The target is a type II toxin-antitoxin system RelE/ParE family toxin from Hymenobacter.

Target sequence: MPRFALSELDGLDRLPNVRFPIYKLETNGTCEYDQWRETIKAEGTYAAELKTLDTLILMHAQMQRLSPSKYKELSGGGDIKEFEFRSRNLRIYGFKLPGGPGQQGKVIFIGGHNDKTQQKHDIARMRRTKKEYYDSQSK

Starting minibinder sequence: QEDEDSEEEKDDRQDEFLDILERIDEVESEEDLEELIEEFAELYERFRRYFERYGSDEDEGDLYLSAILRFFYQYVEEARERIRRSQ

This is the structural model for those sequences.
Amino acid sequence: MPRFALSELDGLDRLPNVRFPIYKLETNGTCEYDQWRETIKAEGTYAAELKTLDTLILMHAQMQRLSPSKYKELSGGGDIKEFEFRSRNLRIYGFKLPGGPGQQGKVIFIGGHNDKTQQKHDIARMRRTKKEYYDSQSK
Amino acid sequence: QEDEDSEEEKDDRQDEFLDILERIDEVESEEDLEELIEEFAELYERFRRYFERYGSDEDEGDLYLSAILRFFYQYVEEARERIRRSQ
């Protein structure tokens, strides 16, 4: 069984009026999201796009409503909803924490490219990880 | 129809904001940065007018305007430092 931990998304602690937490998922001490981010930065092509997507996510934490072209809740996730943040070439996937509407925290799992085959794979991985996470939280 | 037009207008402005930020992050000269600052000033006025026009969400509008200004200034300051170091 993987060991999961949540770390706070970078930059939230400096924002005014944060309405809900956003976390990054750590699996066995490793944050796949951070590793993915370092890959995007090293490749360079989408580094500026990733930085503006970071800004979008931080604004969302302040309860800025985002259009569907930037943020979507995925269908088919059951009681615990999954989501994606979106830019022209990038997608960032995760799942929600329990809570009332507009009060739910979010857990970011990983990012990927806007490519339909890659998206299907990333979403499938995210869904498996969400299940494992919540199974590990069962009391 | 009007609700759909309002959401498309908001989406277009969000795209413009993110596009400006991305271009600021890539800018390499003070001259180009000044052009982007002017573009932002025009966009900011369009956001302000949007929230006046659809003002049923006034608290949200104030938070949005404050947020885009904060991130805009952060990007500009980072660009100025980057440009300064390259000289």

All structures and changes in binding described here are computed, not measured.

## Mutant 1: L18S

L18S, in the binder's first helix, is predicted to destabilize the complex. Leucine rests against the target's K70, whereas serine touches its T52, and binder F17 loses target M59. New polar contacts elsewhere apparently cannot replace that nonpolar surface. The starting design remains the incumbent, the best so far.

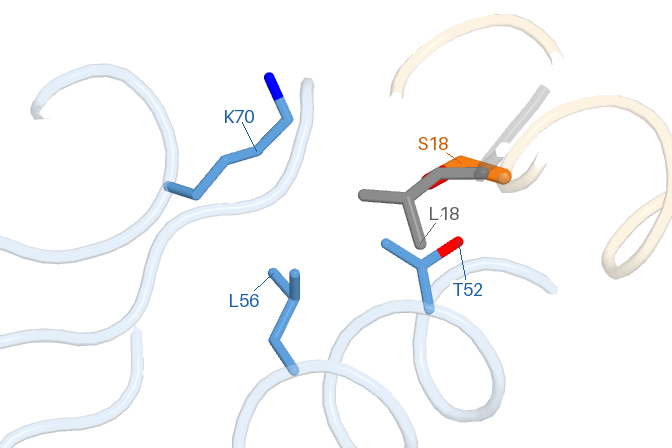
L18S near target T52, L56 and K70, with the old side chain gray, the new one orange and target residues blue. Each close-up shows one of several predicted models, with close polar atoms joined by dashes; the text counts only contacts that most of the models share.

## Mutant 2: D11E

D11E is predicted to be harmful. In helix 1, aspartate hydrogen-bonds to the target's loop residues S67 and S69 and forms a salt bridge with K70. Glutamate keeps the charge and the S69 bond but loses the other polar links, suggesting that it is too long for this loop.

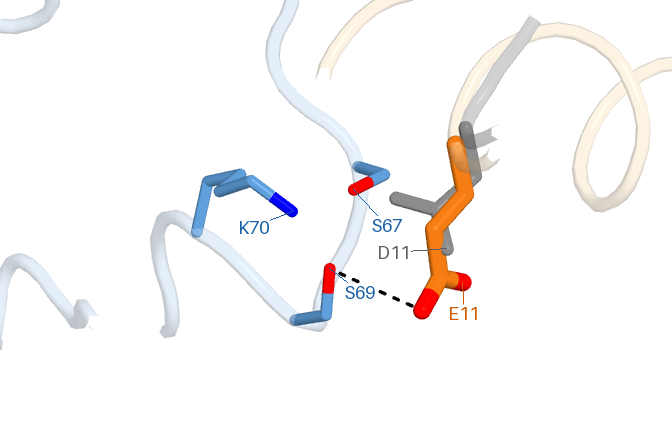
D11E beside target S67, S69 and K70.

## Mutant 3: Y75L and E78L

Together, Y75L and E78L in helix 3 are predicted to destabilize the complex greatly, leaving no reliable binding mode. Y75 lay against target K51 and T52, hydrogen-bonding to T55 and the K51 backbone, while E78 paired with K51's charge. Leucine side chains offer neither polar interaction, though we cannot apportion the damage.

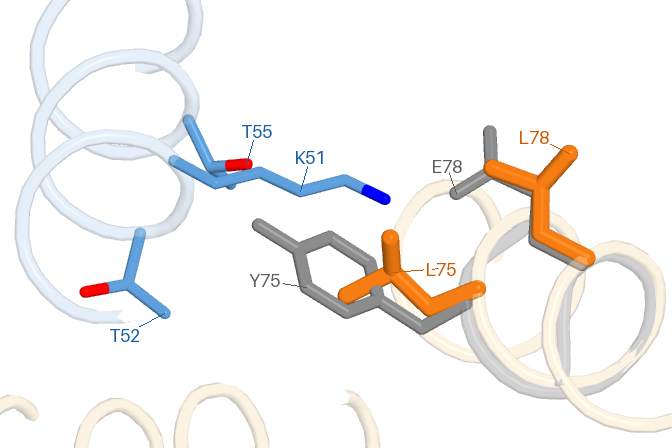
Y75L and E78L laid onto the earlier pose, with target K51, T52 and T55.

## Mutant 4: D15W

The prediction for D15W is that it is very harmful. This helix 1 aspartate forms a salt bridge with target K70. Tryptophan leans on K70 and hydrogen-bonds to neighboring S69, but the binder shifts. Lost charge and added bulk probably both matter.

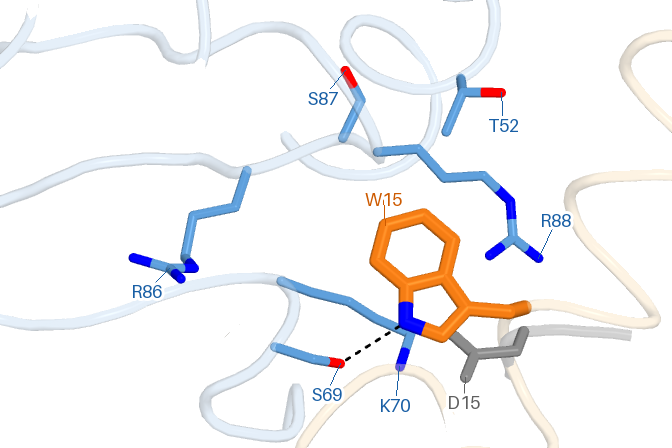
D15W with target S69, K70 and R88 among its surroundings.

## Mutant 5: F71D

F71D is predicted to be severely destabilizing. From helix 3, the phenyl ring nestles among the target's L15, T55, L58 and M59. With aspartate, the binder cannot be placed convincingly, presumably because a small, charged group suits this largely hydrophobic patch so poorly.

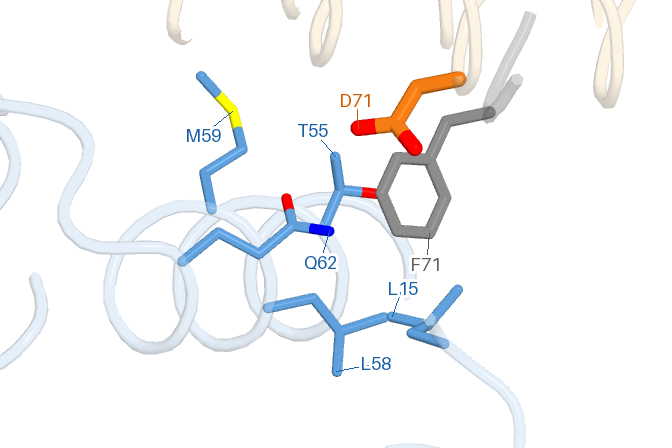
F71D facing target L15, T55, L58 and M59.

## Mutant 6: F71L

F71L is predicted to do great harm, and again no trustworthy arrangement emerges. Leucine is hydrophobic, so greasiness alone seems insufficient. The patch around target L58 and M59 probably needs the ring's reach and flat face.

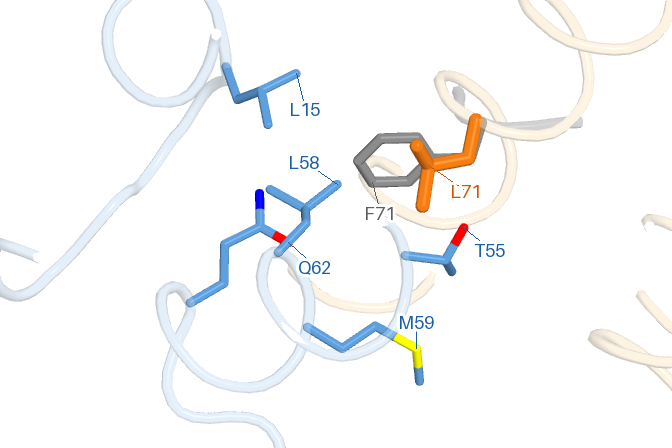
F71L among target L15, T55, L58 and M59.

## Mutant 7: R70P

R70P is predicted to destabilize the complex markedly. Both side chains touch target P16, so that contact does not explain the result. Proline lacks a backbone NH and may distort helix 3, which would fit binder Y64 losing target M59.

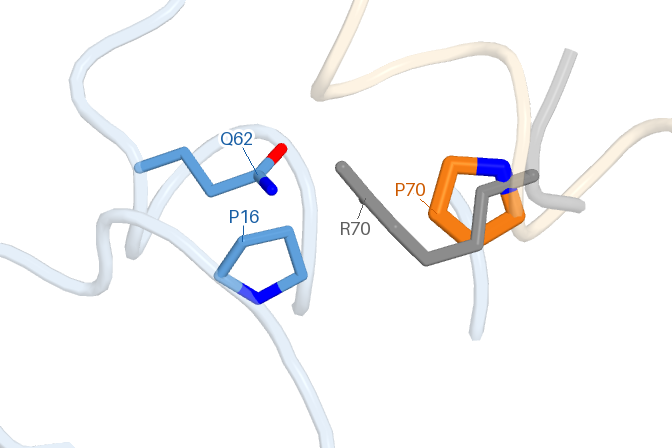
R70P near target P16 and Q62.

## Mutant 8: F71G

With F71G, the complex is predicted to be far less stable. Glycine leaves no side chain to cover target L15, T55, L58 and M59, and it favors helices poorly. The binder's position becomes uncertain.

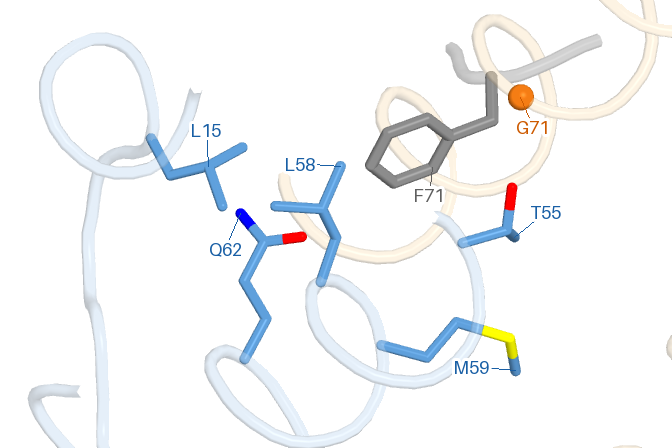
F71G opposite target L15, T55, L58 and M59.

## Mutant 9: D25L and F71L

Combining D25L with F71L is predicted to be highly harmful, with no dependable docking. D25, in helix 1, touched target A48 and formed a salt bridge with K51. Since F71L alone behaves this way, we learn only that D25L does not rescue it.

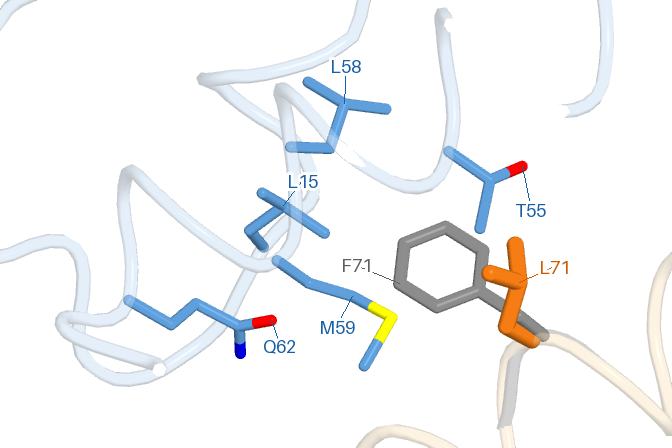
F71L from the double mutant, laid onto the earlier pose near target L15, T55, L58 and M59.

## Mutant 10: Y64K

Y64K is predicted to destabilize the complex sharply. The tyrosine in helix 3 covers target M59, whereas lysine merely grazes Q62 and Q64. Methionine pairs well with aromatic rings, and a flexible, charged chain is probably a poor substitute.

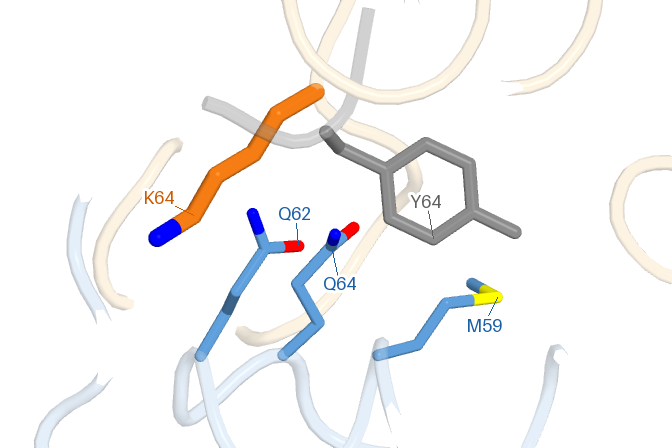
Y64K with target M59, Q62 and Q64.

## Mutant 11: Q14S and Y64D

The pair Q14S and Y64D is predicted to be harmful. In helix 1, Q14 lay along target K70, while serine only brushes M59 and residues R65 to S67. D64 abandons target M59 for Q64, making a backbone hydrogen bond there. The binder shifts, and its D11 loses both target serines. Either mutation could be responsible.

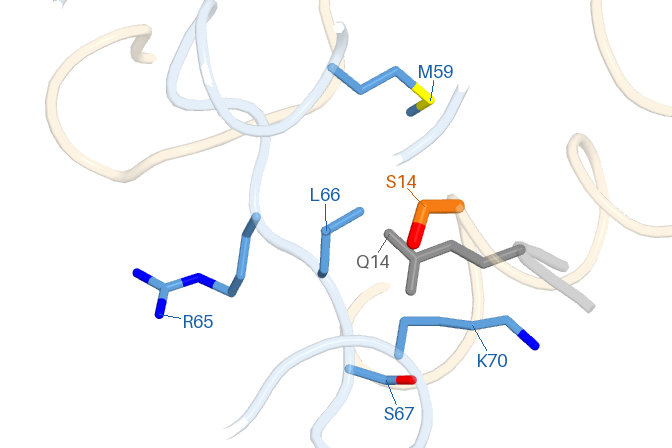
Q14S near target M59, R65, L66, S67 and K70.

## Mutant 12: L21Q and F71I

L21Q with F71I is predicted to destabilize the complex substantially. In helix 1, L21 scarcely reached target T52 and T55, whereas glutamine hydrogen-bonds to T55 and the K51 backbone. Meanwhile, isoleucine at 71 only skims target T55 and L58. The missing ring is the likelier cause, given the earlier mutants, but neither mutation is isolated.

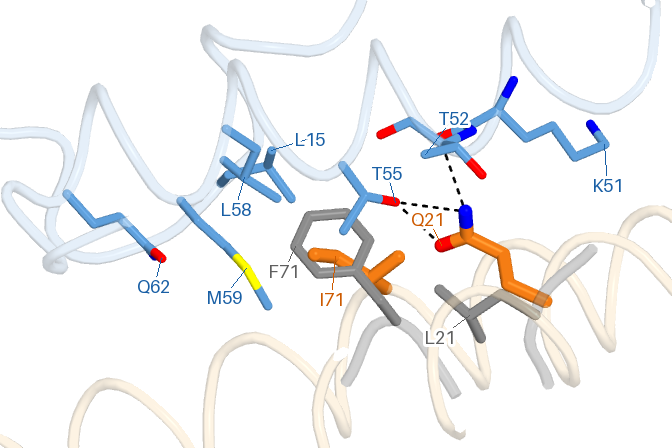
F71I and L21Q with target L15, K51, T52, T55, L58 and M59.

## Mutant 13: Y75N

Y75N is predicted to be very harmful and gives no credible complex. Asparagine can hydrogen-bond, but it is probably too short to lie along target K51 and T52 and reach T55 as tyrosine does.

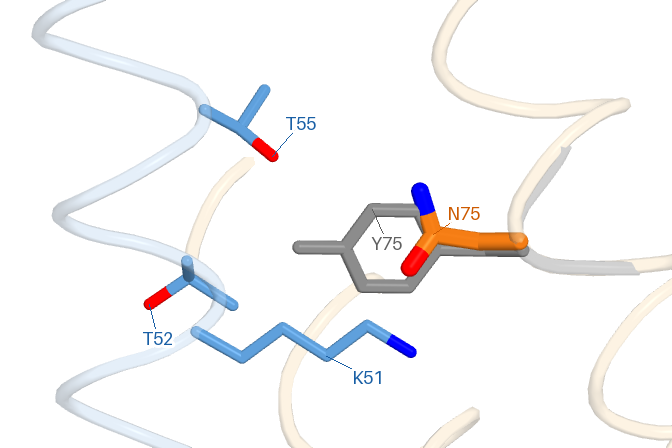
Y75N laid onto the earlier pose, beside target K51, T52 and T55.

## Mutant 14: Y64R

For Y64R, a large destabilization is predicted, and the binder's placement is unresolved. Arginine has length and a planar tip, yet like lysine and aspartate it apparently cannot replace the ring against target M59. Repulsion from target R65 may add to the cost.

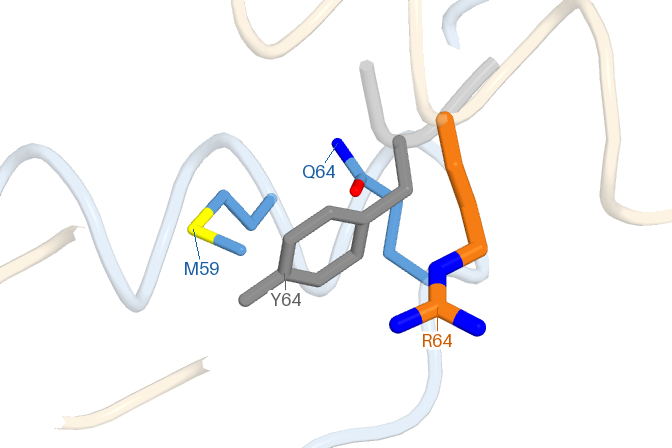
Y64R near target M59 and Q64.

## Mutant 15: E22Y

E22Y is predicted to harm the complex considerably. Both side chains reach from helix 1 to target A48 and E49. Tyrosine removes a like-charge clash with E49 but forfeits the salt bridge to target R88, which seems to matter more. The starting design is still the incumbent.

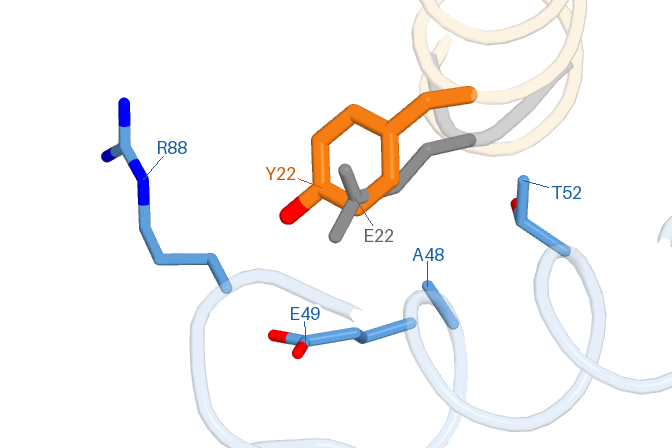
E22Y with target A48, E49, T52 and R88.

## Mutant 16: D25H

D25H is predicted to stabilize the complex. Histidine gives up the salt bridge to target K51 and instead rests against both A48 and K51, so its ring may suit this spot better than a charge. Binder Q14 also bonds to the target's S67 backbone, and L18 reaches L56, but those gains appear in destabilized mutants too. This mutant becomes the incumbent.

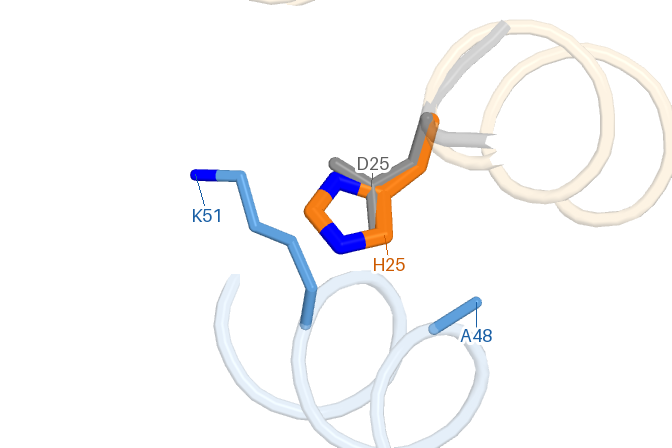
D25H beside target A48 and K51.

## Mutant 17: E60D and Y75W

Added to the new incumbent, E60D and Y75W are predicted to be severely harmful, leaving no well-defined complex. In helix 3, E60 formed a salt bridge with target R65, which aspartate may be too short to keep. Tryptophan lacks the hydroxyl that Y75 can offer target T55. Their effects cannot be separated, and both are dropped.

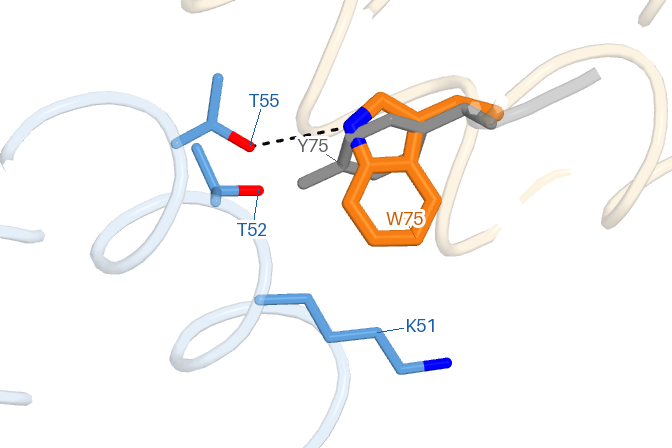
Y75W near target K51, T52 and T55.

## Mutant 18: K10Y and L21I

K10Y and L21I, both in helix 1, are together predicted to be helpful. K10 placed a positive charge near target R65, whereas tyrosine lies against that arginine and hydrogen-bonds to its backbone. At 21, leucine's contact with target T55 gives way to isoleucine's with T52, while binder F17 takes up T55. Replacing repulsion with attraction is an appealing explanation, but neither mutation is tested alone. Both are kept.

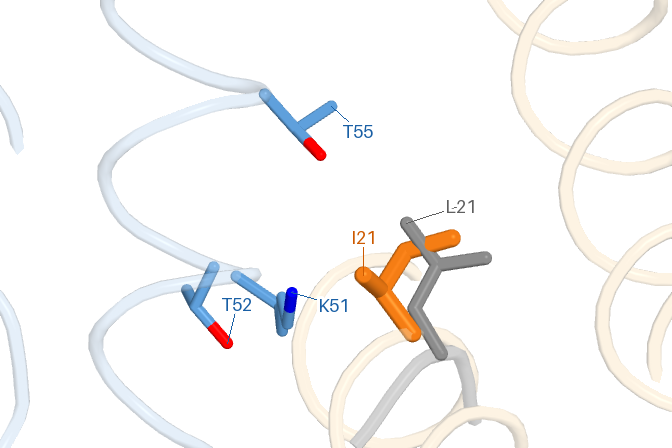
L21I with target K51, T52 and T55.

## What the target wants

The best design carries K10Y, L21I and D25H, and is predicted to form a far more stable complex than the start, with a confidently modelled interface.

Final sequence: QEDEDSEEEYDDRQDEFLDIIERIHEVESEEDLEELIEEFAELYERFRRYFERYGSDEDEGDLYLSAILRFFYQYVEEARERIRRSQ

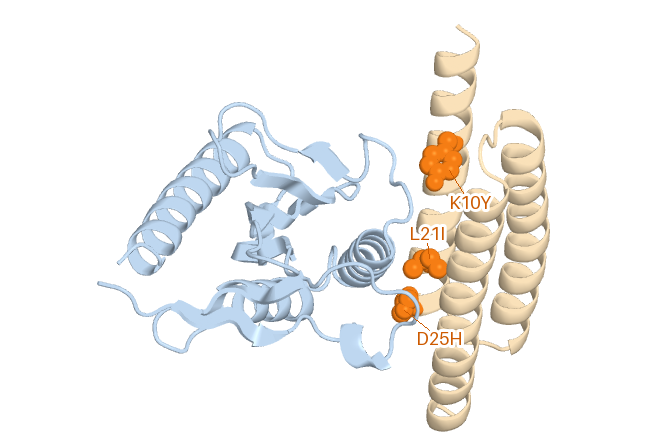
The final complex, with the target pale blue, the binder pale orange and side chains that differ from the start as orange spheres.

On binder helix 3, the predictions favor aromatic rings: F71 over the target's L15, T55, L58 and M59, Y64 against M59, and Y75 hydrogen-bonded to T55. Every mutant that replaces one of these is predicted to lose stability, even when the substitute is hydrophobic.

On helix 1, they favor acids facing the target's basic loop residues, with D11 and D15 at K70 and E22 at R88. Length appears to count at 11, where aspartate also bonds to the target serines. Leucine is preferred to serine at 18, and histidine to aspartate at 25, against target K51. Tyrosine at 10, beside target R65, and isoleucine at 21, on T52, are supported only as a pair.

The predictions argue against shrinking or charging the aromatic anchors, putting proline at 70 in helix 3, and trading the salt bridges at 15 or 22 for bulky rings.